# Reading a minibinder's interface with a cupin domain

The starting design is a 63-residue minibinder that sets a helix and a small sheet against a cupin type-2 domain-containing protein from Corallococcus.

Target sequence: MSTILRTPPLAGGRPPRWDSRRRAPPASASLPPVEKVNLAHASTDLPAPGITRPVGTLHGQPVHMVRLTGTGPWCRHATGDALFFVTRGTLRVELRERTVDLEEGELLIVPRGVEHRPVTDSEALVLMSAPSLEGEAAGQSPAP

Starting binder: SSYRERVLRVFEIILRYLKEEGEPPTWGILIPLSDNTFKLVYVNKKGETKTRRFTLEEVERLQ

The two are predicted to dock like this:
């Protein structure tokens, strides 16, 4: 009876099939869990500036929290877009022709092929995403 | 806590290794890809951006 609800329903009306795949036998398939991430909590577990903490994967791209400091390198991603979302502090994302300032609660998506570098005067807590590392040596700009 | 301590130690070992190889980073980001695989994006003293991959086994041999 794989239709058993995960908790006894107080109302008793929920269709059990909605979650039946999540209760599939553990030997059949490993589906990724659907779990929320609290970004404030994830940022408290950052061990040092520059060490990223994974928070998930979106369309095959890893998503990380990281504490950024200083001037990062010029980057370009041939295979996917980059995301910067500032949860605390400020981040400047420099492009070749202009600079975009991001304050707390602001984000920027840098399209594939566009050169950019992150810069901060002190430090910033940033949710960051860019293409996966398996092919990154070929897709990453040698410049700066 | 063991996650924090492990990745911090991994970062420290890699940074020491690069310093001993004459390529101390001026900037870097360590990206854990899995429990056993790490990517480092760093800038050397010449301003060149480098990307390195390390397994936990390789890092342990660097200690």
């Amino acid at each position: 009876m794989s239709t058993i609800l995960r908790t006894p329903p107080l109302a008793g009306g929920r269709p059990p099939r909605w979650d039946s795949r999540r209760r599939a036998p553990p030997a059949s398939a490993s589906l990724p869990p659907v779990e929320k991430v609290n970004l404030a909590h994830a940022s408290t577990d950052l061990p040092a500036p520059g060490i990223t903490r994974p928070v998930g994967t979106l369309h095959g791209q890893p998503v990380h929290m990281v504490r950024l400091t200083g001037t990062g390198p010029w980057c370009r991603h041939a295979t996917g877009d980059a995301l910067f979302f500032v949860t605390r502090g400020t981040l400047r994302v420099e492009l070749r022709e202009r600079t975009v300032d991001l304050e707390e609660g602001e984000l920027l998506i840098v399209p594939r092929g566009v050169e950019h570098r992150p810069v901060t005067d002190s430090e910033a807590l940033v949710l960051m995403s860019a293409p996966s590392l398996e092919g990154e040596a070929a897709g990453q700009s040698p410049a700066p | 806590s063991s996650y924090r301590e492990r990745v911090l130690r991994v970062f420290e070992i890699i940074l020491r290794y690069l310093k001993e190889e004459g390529e101390p980073p001026t900037w870097g980001i360590l990206i854990p890809l899995s429990d056993n695989t790490f990517k480092l994006v760093y800038v050397n003293k010449k301003g060149e951006t480098k990307t390195r991959r390390f397994t936990l086994e390789e890092v342990e041999r660097l200690q």

The binder's first helix lays R4, V7, L8 and F11 along a target loop bearing D45, P47 and I51. In its first strand, L30 forms backbone hydrogen bonds with target G50 and T52, I29 meets target G50 and L68, and W27 covers target T71, G72 and P73. Binder V43 and T49 also touch that proline, while binder K39 forms a salt bridge with target E136.

Every structure and binding change here is a computational prediction, not an observation. Each mutant is made from the running best, initially this design, and compared with it.

## 1. W27Y and L30Q

Problem: Do W27Y and L30Q together reduce binding to the target?

Solution: Yes, they are predicted to reduce it. Binder W27 hydrogen-bonds to the target's T69 backbone, and L30 rests against target I51. A smaller ring and a polar glutamine may suit these surfaces less well, but the mutant cannot be placed reliably, and neither substitution can be blamed alone.

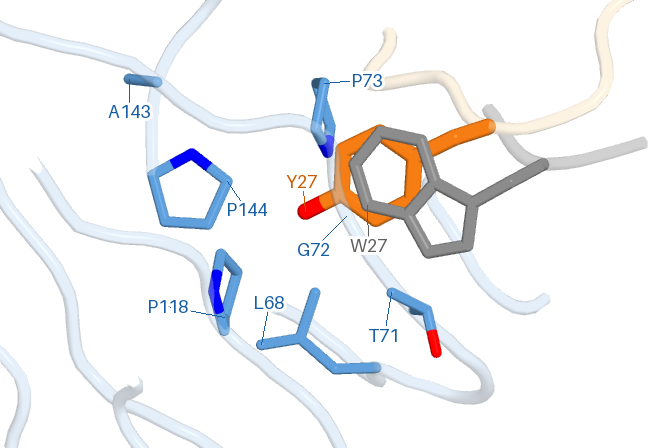
W27Y near target T71, G72 and P73, with the old side chain gray, the new one orange and target residues blue. These views use one predicted model apiece and draw its polar contacts as dashes; the discussion ignores those that don't recur across predictions.

## 2. V7F

Problem: Does V7F do anything to binding at all?

Solution: Yes, it weakens predicted binding. The helix's compact V7 fits against target P47 and I51. Phenylalanine may be too bulky there, though no dependable structure emerges to confirm it.

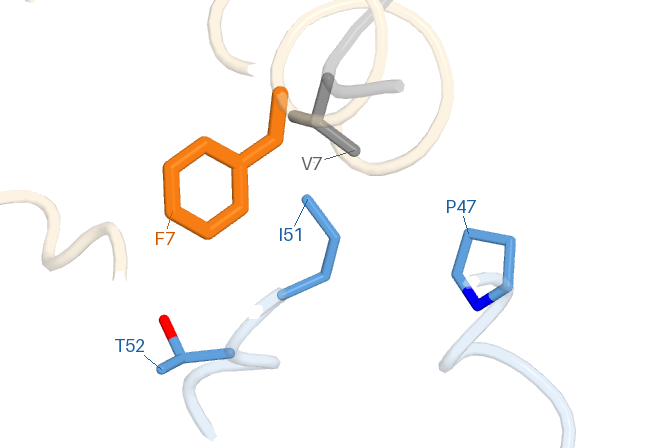
V7F beside target P47, I51 and T52.

## 3. L8K and I29M

Problem: What happens to binding in the mutant with L8K and I29M?

Solution: It is predicted to go up sharply, and this becomes the running best. On the helix, K8 keeps leucine's contact with target P47. On the first strand, M29 trades target G50 and L68 for T52 and M128, and the binder shifts, bringing its P32 against target I51. Flexible, unbranched methionine may reach a surface that isoleucine cannot, but the gain belongs to the pair.

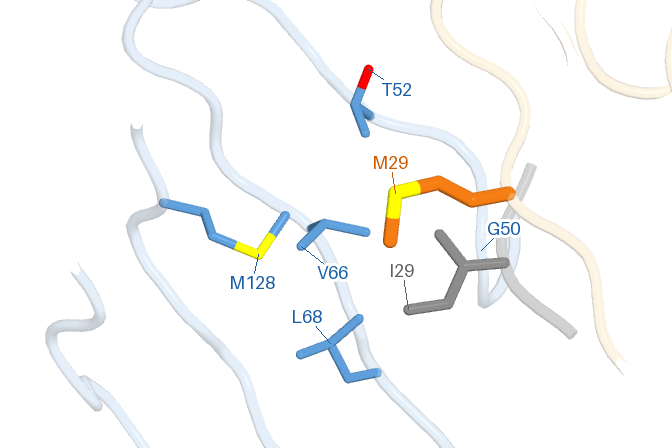
I29M among target G50, T52, L68 and M128.

## 4. L30A

Problem: State whether L30A is favourable or unfavourable for binding.

Solution: Unfavourable, by prediction. Alanine keeps the backbone hydrogen bonds to target G50 and T52 and still touches I51, while binder P32 slides from target I51 to T52 and P54. With the strand pairing intact, the likely cost is that a methyl group buries less nonpolar surface than leucine does.

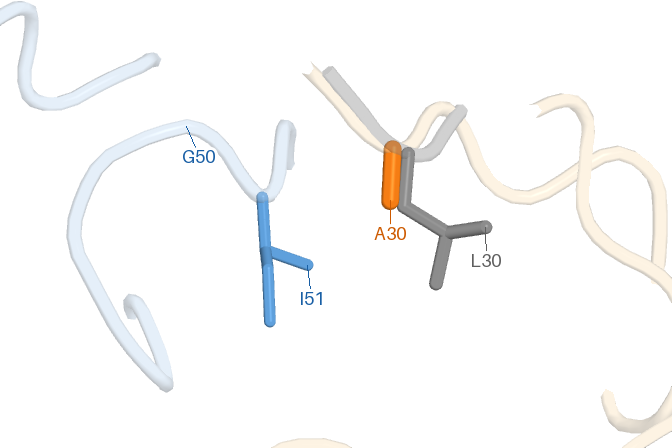
L30A next to target G50 and I51.

## 5. P25A

Problem: Could you assess whether P25A makes this a better or a worse binder?

Solution: Neither; predicted binding stays comparable, and the substitution is not kept. The binder moves, but neither proline nor alanine at this loop position has a lasting contact with the target, so the rigid ring seems dispensable.

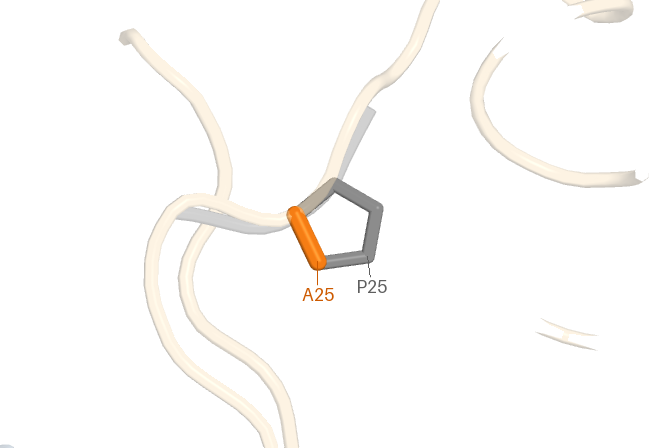
P25A, with no target residue near enough to draw.

## 6. V41L

Problem: True or false: compared with the running best, V41L changes binding very little.

Solution: False; predicted binding improves, and V41L joins the running best. On the second strand, valine has no stable target contact, whereas the longer leucine just grazes target S132. As the binder resettles, its L33 meets target G135 and its K39 hydrogen-bonds to the backbone of target E134. The benefit may come largely from these indirect gains.

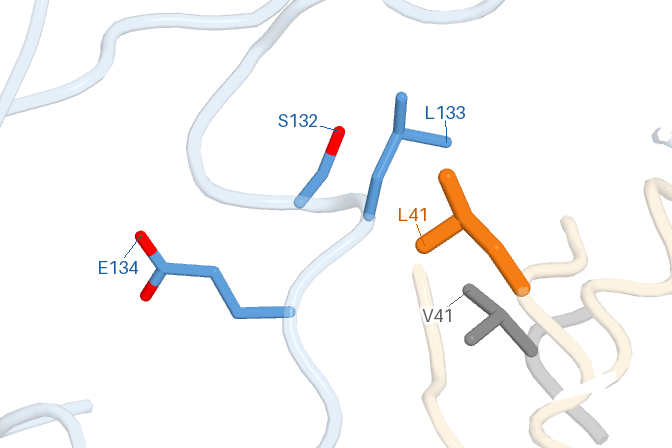
V41L alongside target S132, L133 and E134.

## 7. L30K and D35W

Problem: Does combining L30K with D35W reduce binding to the target?

Solution: Yes, the predicted reduction is large. Binder K30 retains the backbone hydrogen bond to target G50 but loses the one to T52, along with leucine's packing against I51. Binder loop position 35 has no regular partner before or after. A charge beside nonpolar I51 is the likelier culprit, although the substitutions are not separated.

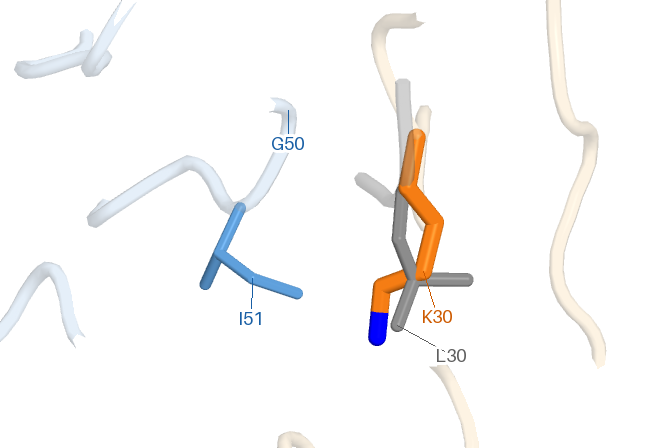
L30K beside target G50 and I51.

## 8. F11R and W27K

Problem: Do F11R and W27K do anything to binding at all?

Solution: Yes, they greatly weaken predicted binding. In the running best, F11 leans on target I51 and W27 spans target T71, G72 and P73. The mutant has no trustworthy bound arrangement. Replacing both aromatic rings with flexible, charged chains plausibly strips packing from both patches at once.

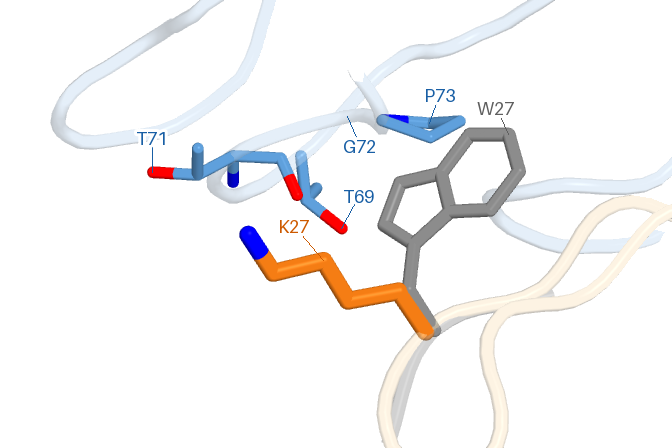
W27K, laid onto the earlier design's pose, near target T69, T71, G72 and P73.

## 9. F11L

Problem: What happens to binding in the F11L mutant?

Solution: It is expected to go down. Leucine still reaches from the helix to target I51, though the binder shifts. The partner is unchanged, so the contacts offer no clear explanation; perhaps phenylalanine's broader face covers the isoleucine better.

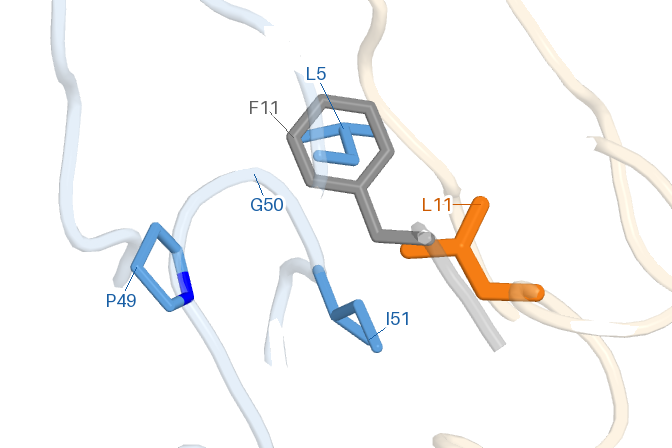
F11L near target P49, G50 and I51.

## 10. R4Y

Problem: State whether R4Y is favourable or unfavourable for binding.

Solution: Neither; it looks neutral in the prediction, so R4 stays. Tyrosine preserves this helix position's contact with target D45, adds target P47 and R53, and hydrogen-bonds to the latter. Meanwhile, binder L30 loses its hold on target I51. The gains and the loss may cancel.

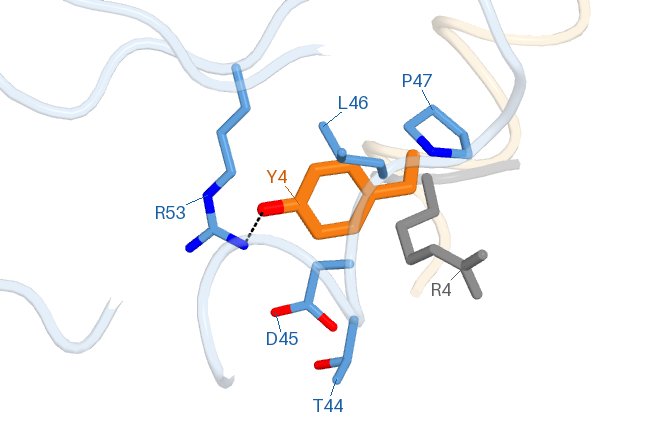
R4Y with target D45, P47 and R53.

## 11. V7Y and T49Y

Problem: Would you judge whether V7Y and T49Y make a better or a worse binder?

Solution: A much worse binder, as modelled. Binder Y7 keeps target I51 but loses P47, while Y49 on the third strand keeps target P73 and adds C75. Binder R4 leaves target D45, and binder Y3 engages target P47, T52 and R53. As with V7F, a ring at position 7 may crowd the helix, though T49Y could also contribute.

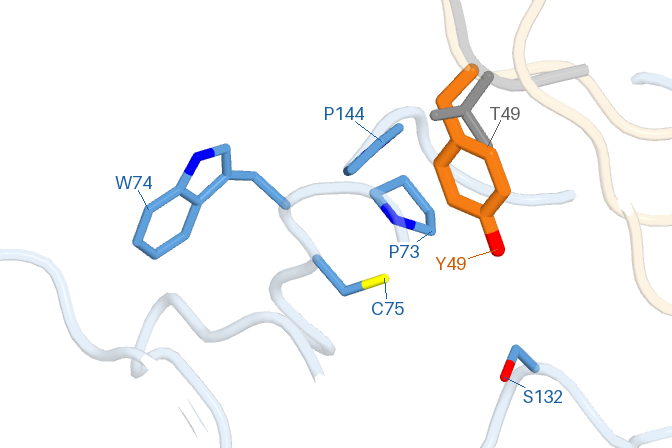
T49Y near target P73, W74 and C75.

## 12. L33N

Problem: True or false: compared with the running best, L33N changes binding very little.

Solution: False; computed binding deteriorates. Asparagine gives up this loop's contact with target G135, and binder K39 loses its hydrogen bonds to the target backbone at S132 and E134. New contacts, from binder R4 to target T44 and binder I31 to target T52, apparently fail to compensate.

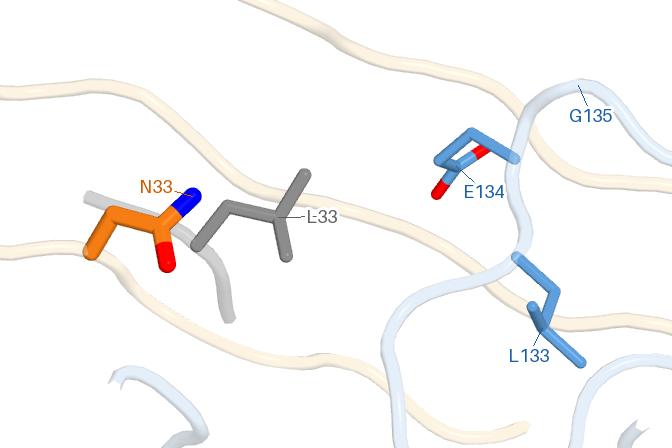
L33N beside target L133, E134 and G135.

## 13. R4H and W27V

Problem: Do R4H and W27V reduce binding to the target?

Solution: Yes, predicted binding falls steeply. Binder H4 stays against target D45, gaining hydrogen bonds to it and a contact with P47. Binder V27, however, only brushes the target's T71, G72 and P73, where tryptophan lies snugly. Losing that broad ring is the more plausible cause, but the pair cannot prove it.

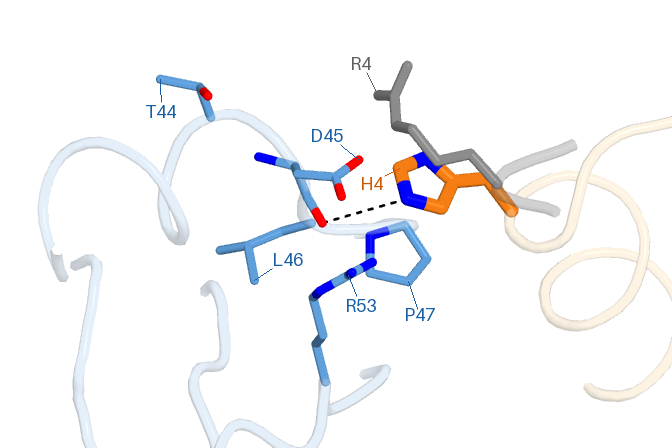
R4H near target D45, L46 and P47.

## 14. L33E

Problem: Does L33E do anything to binding at all?

Solution: Yes, it is predicted to weaken it. Like asparagine, glutamate loses target G135, and binder K39 releases the backbone of target S132 and E134. Binder L41 gains target L133, and binder R53 forms a salt bridge with target E134, without making up the difference. Both polar replacements suggest that leucine helps hold this edge of the interface together.

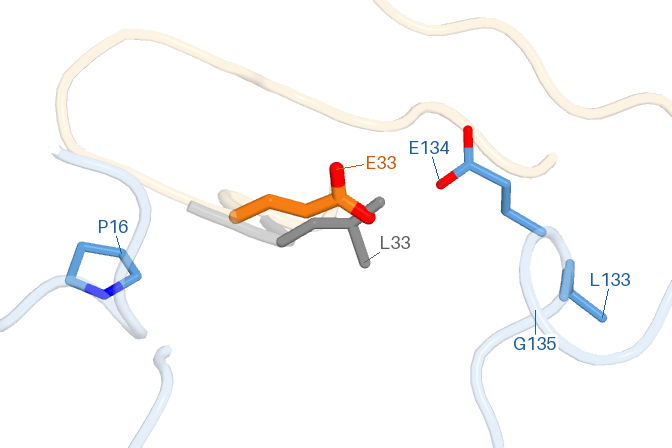
L33E alongside target L133, E134 and G135.

## 15. R4V

Problem: What happens to binding in the R4V mutant?

Solution: It is expected to drop a long way. Valine touches target P47 instead of D45, and the shift also costs binder L33 its contact with target G135 and binder K39 its bond to target E134. Since tyrosine is tolerated here, reaching D45 may matter more than carrying a positive charge.

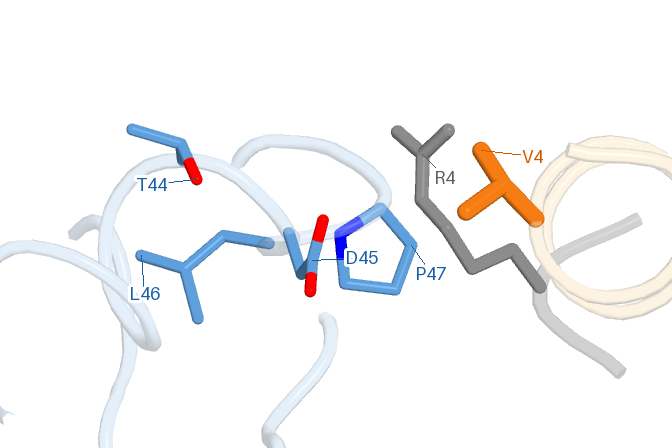
R4V next to target T44, D45, L46 and P47.

## 16. I31L

Problem: State whether I31L is favourable or unfavourable for binding.

Solution: Strongly unfavourable, in the prediction. This first-strand residue switches from target L133 to T52 and H64. Binder L33 loses target G135 and binder K39 loses its bond to target S132, although binder T49 picks up target A137. The two side chains are isomers, so branching probably decides which part of the target they can reach.

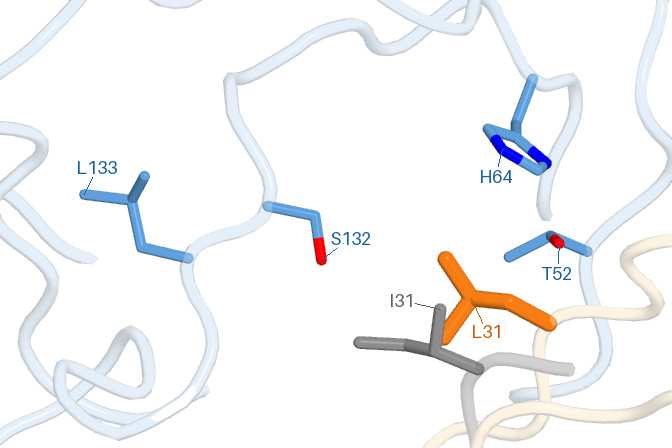
I31L among target T52, H64, S132 and L133.

## 17. M29G

Problem: Could you assess whether M29G yields a better or a worse binder?

Solution: A far worse binder is predicted. Glycine removes the side chain that nestles against target T52 and M128, and the mutant's placement becomes uncertain. It may both leave a cavity and loosen the first strand, since glycine allows the backbone much more freedom.

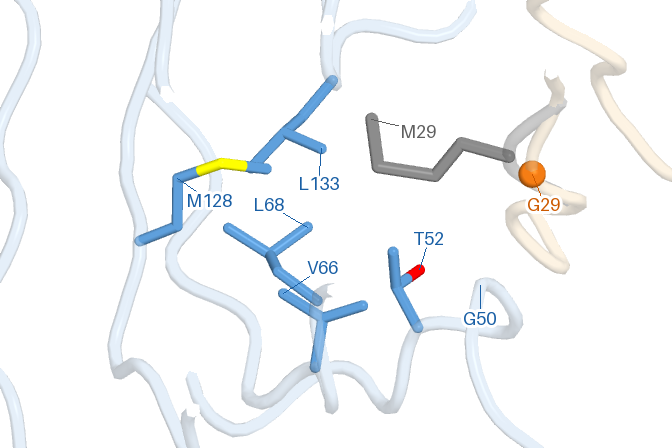
M29G, laid onto the earlier design's pose, near target T52, L68 and M128.

## 18. D35N

Problem: True or false: compared with the running best, D35N changes binding very little.

Solution: True, as computed, and D35 is retained. Neither aspartate nor asparagine in this binder loop engages the target consistently, which suggests the negative charge matters little.

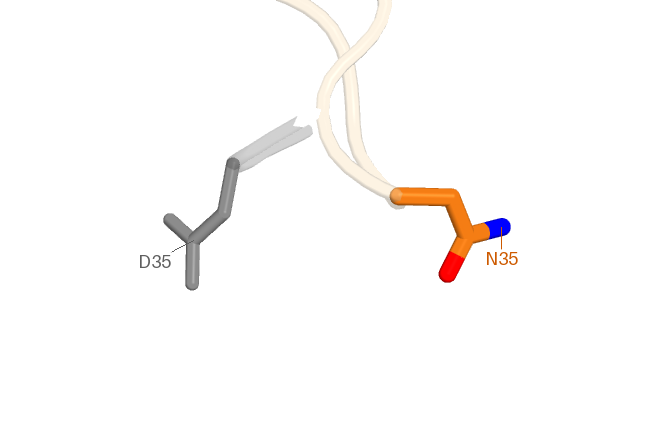
D35N, with the old binder laid onto the new pose and no target residue close enough to show.

## 19. R52L

Problem: Does R52L reduce binding to the target?

Solution: No, it increases predicted binding, and the substitution is kept. Neither arginine nor leucine at this third-strand position makes a persistent target contact. The binder shifts and its P32 gains target P54, so the effect may be indirect, but the contacts do not reveal how leucine brings it about.

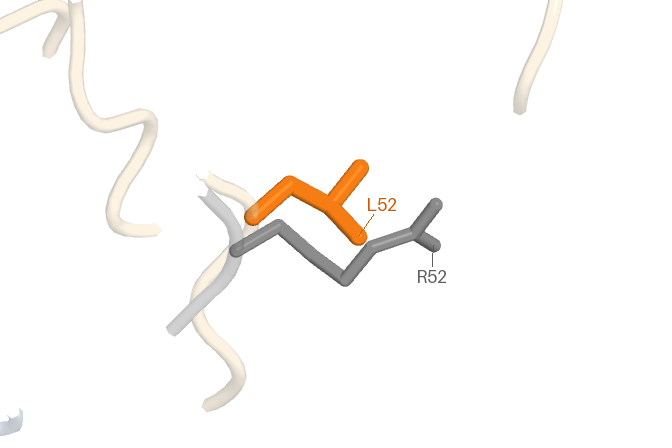
R52L, with no target residue within drawing range.

## What this target wants from a binder

The best design overall carries L8K, I29M, V41L and R52L. It is predicted to bind far better than the start, and its interface is modelled with confidence.

Final binder: SSYRERVKRVFEIILRYLKEEGEPPTWGMLIPLSDNTFKLLYVNKKGETKTLRFTLEEVERLQ

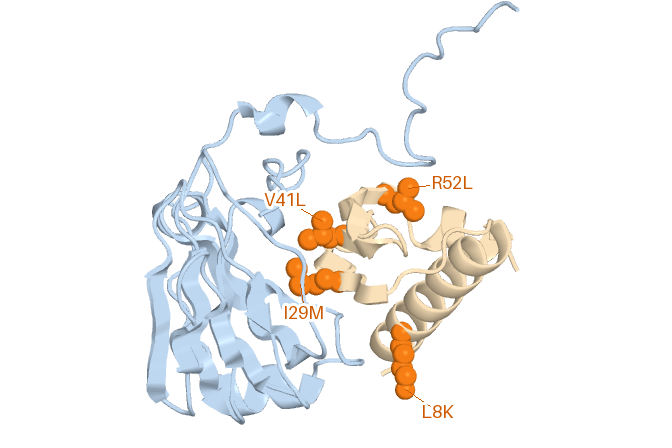
The whole final complex, with the target pale blue, the binder pale orange and side chains that differ from the start as orange spheres.

The predictions favour a nonpolar first strand whose backbone pairs with target G50 and T52. Along it, they prefer a broad W27 over target T71 to P73, a flexible M29 reaching target M128, a full-sized L30 against target I51, and the particular shape of I31 against target L133. The case for W27 rests on paired substitutions only.

On the helix, they favour a compact V7 and an aromatic F11 at target I51, with a side chain at position 4 long enough to reach target D45. Along the target's S132 to G135 stretch, they favour a nonpolar L33 and hydrogen bonds from K39. Leucines at binder positions 41 and 52 seem to help indirectly, while binder loop positions 25 and 35 tolerate the mild changes tried.

The changes to avoid, on these predictions, are shrinking the first strand's packing residues, placing polar groups at binder positions 30 or 33, and putting a ring at position 7. Even a swap as conservative as I31L can be costly, and a new contact may be worth little if it displaces an existing one.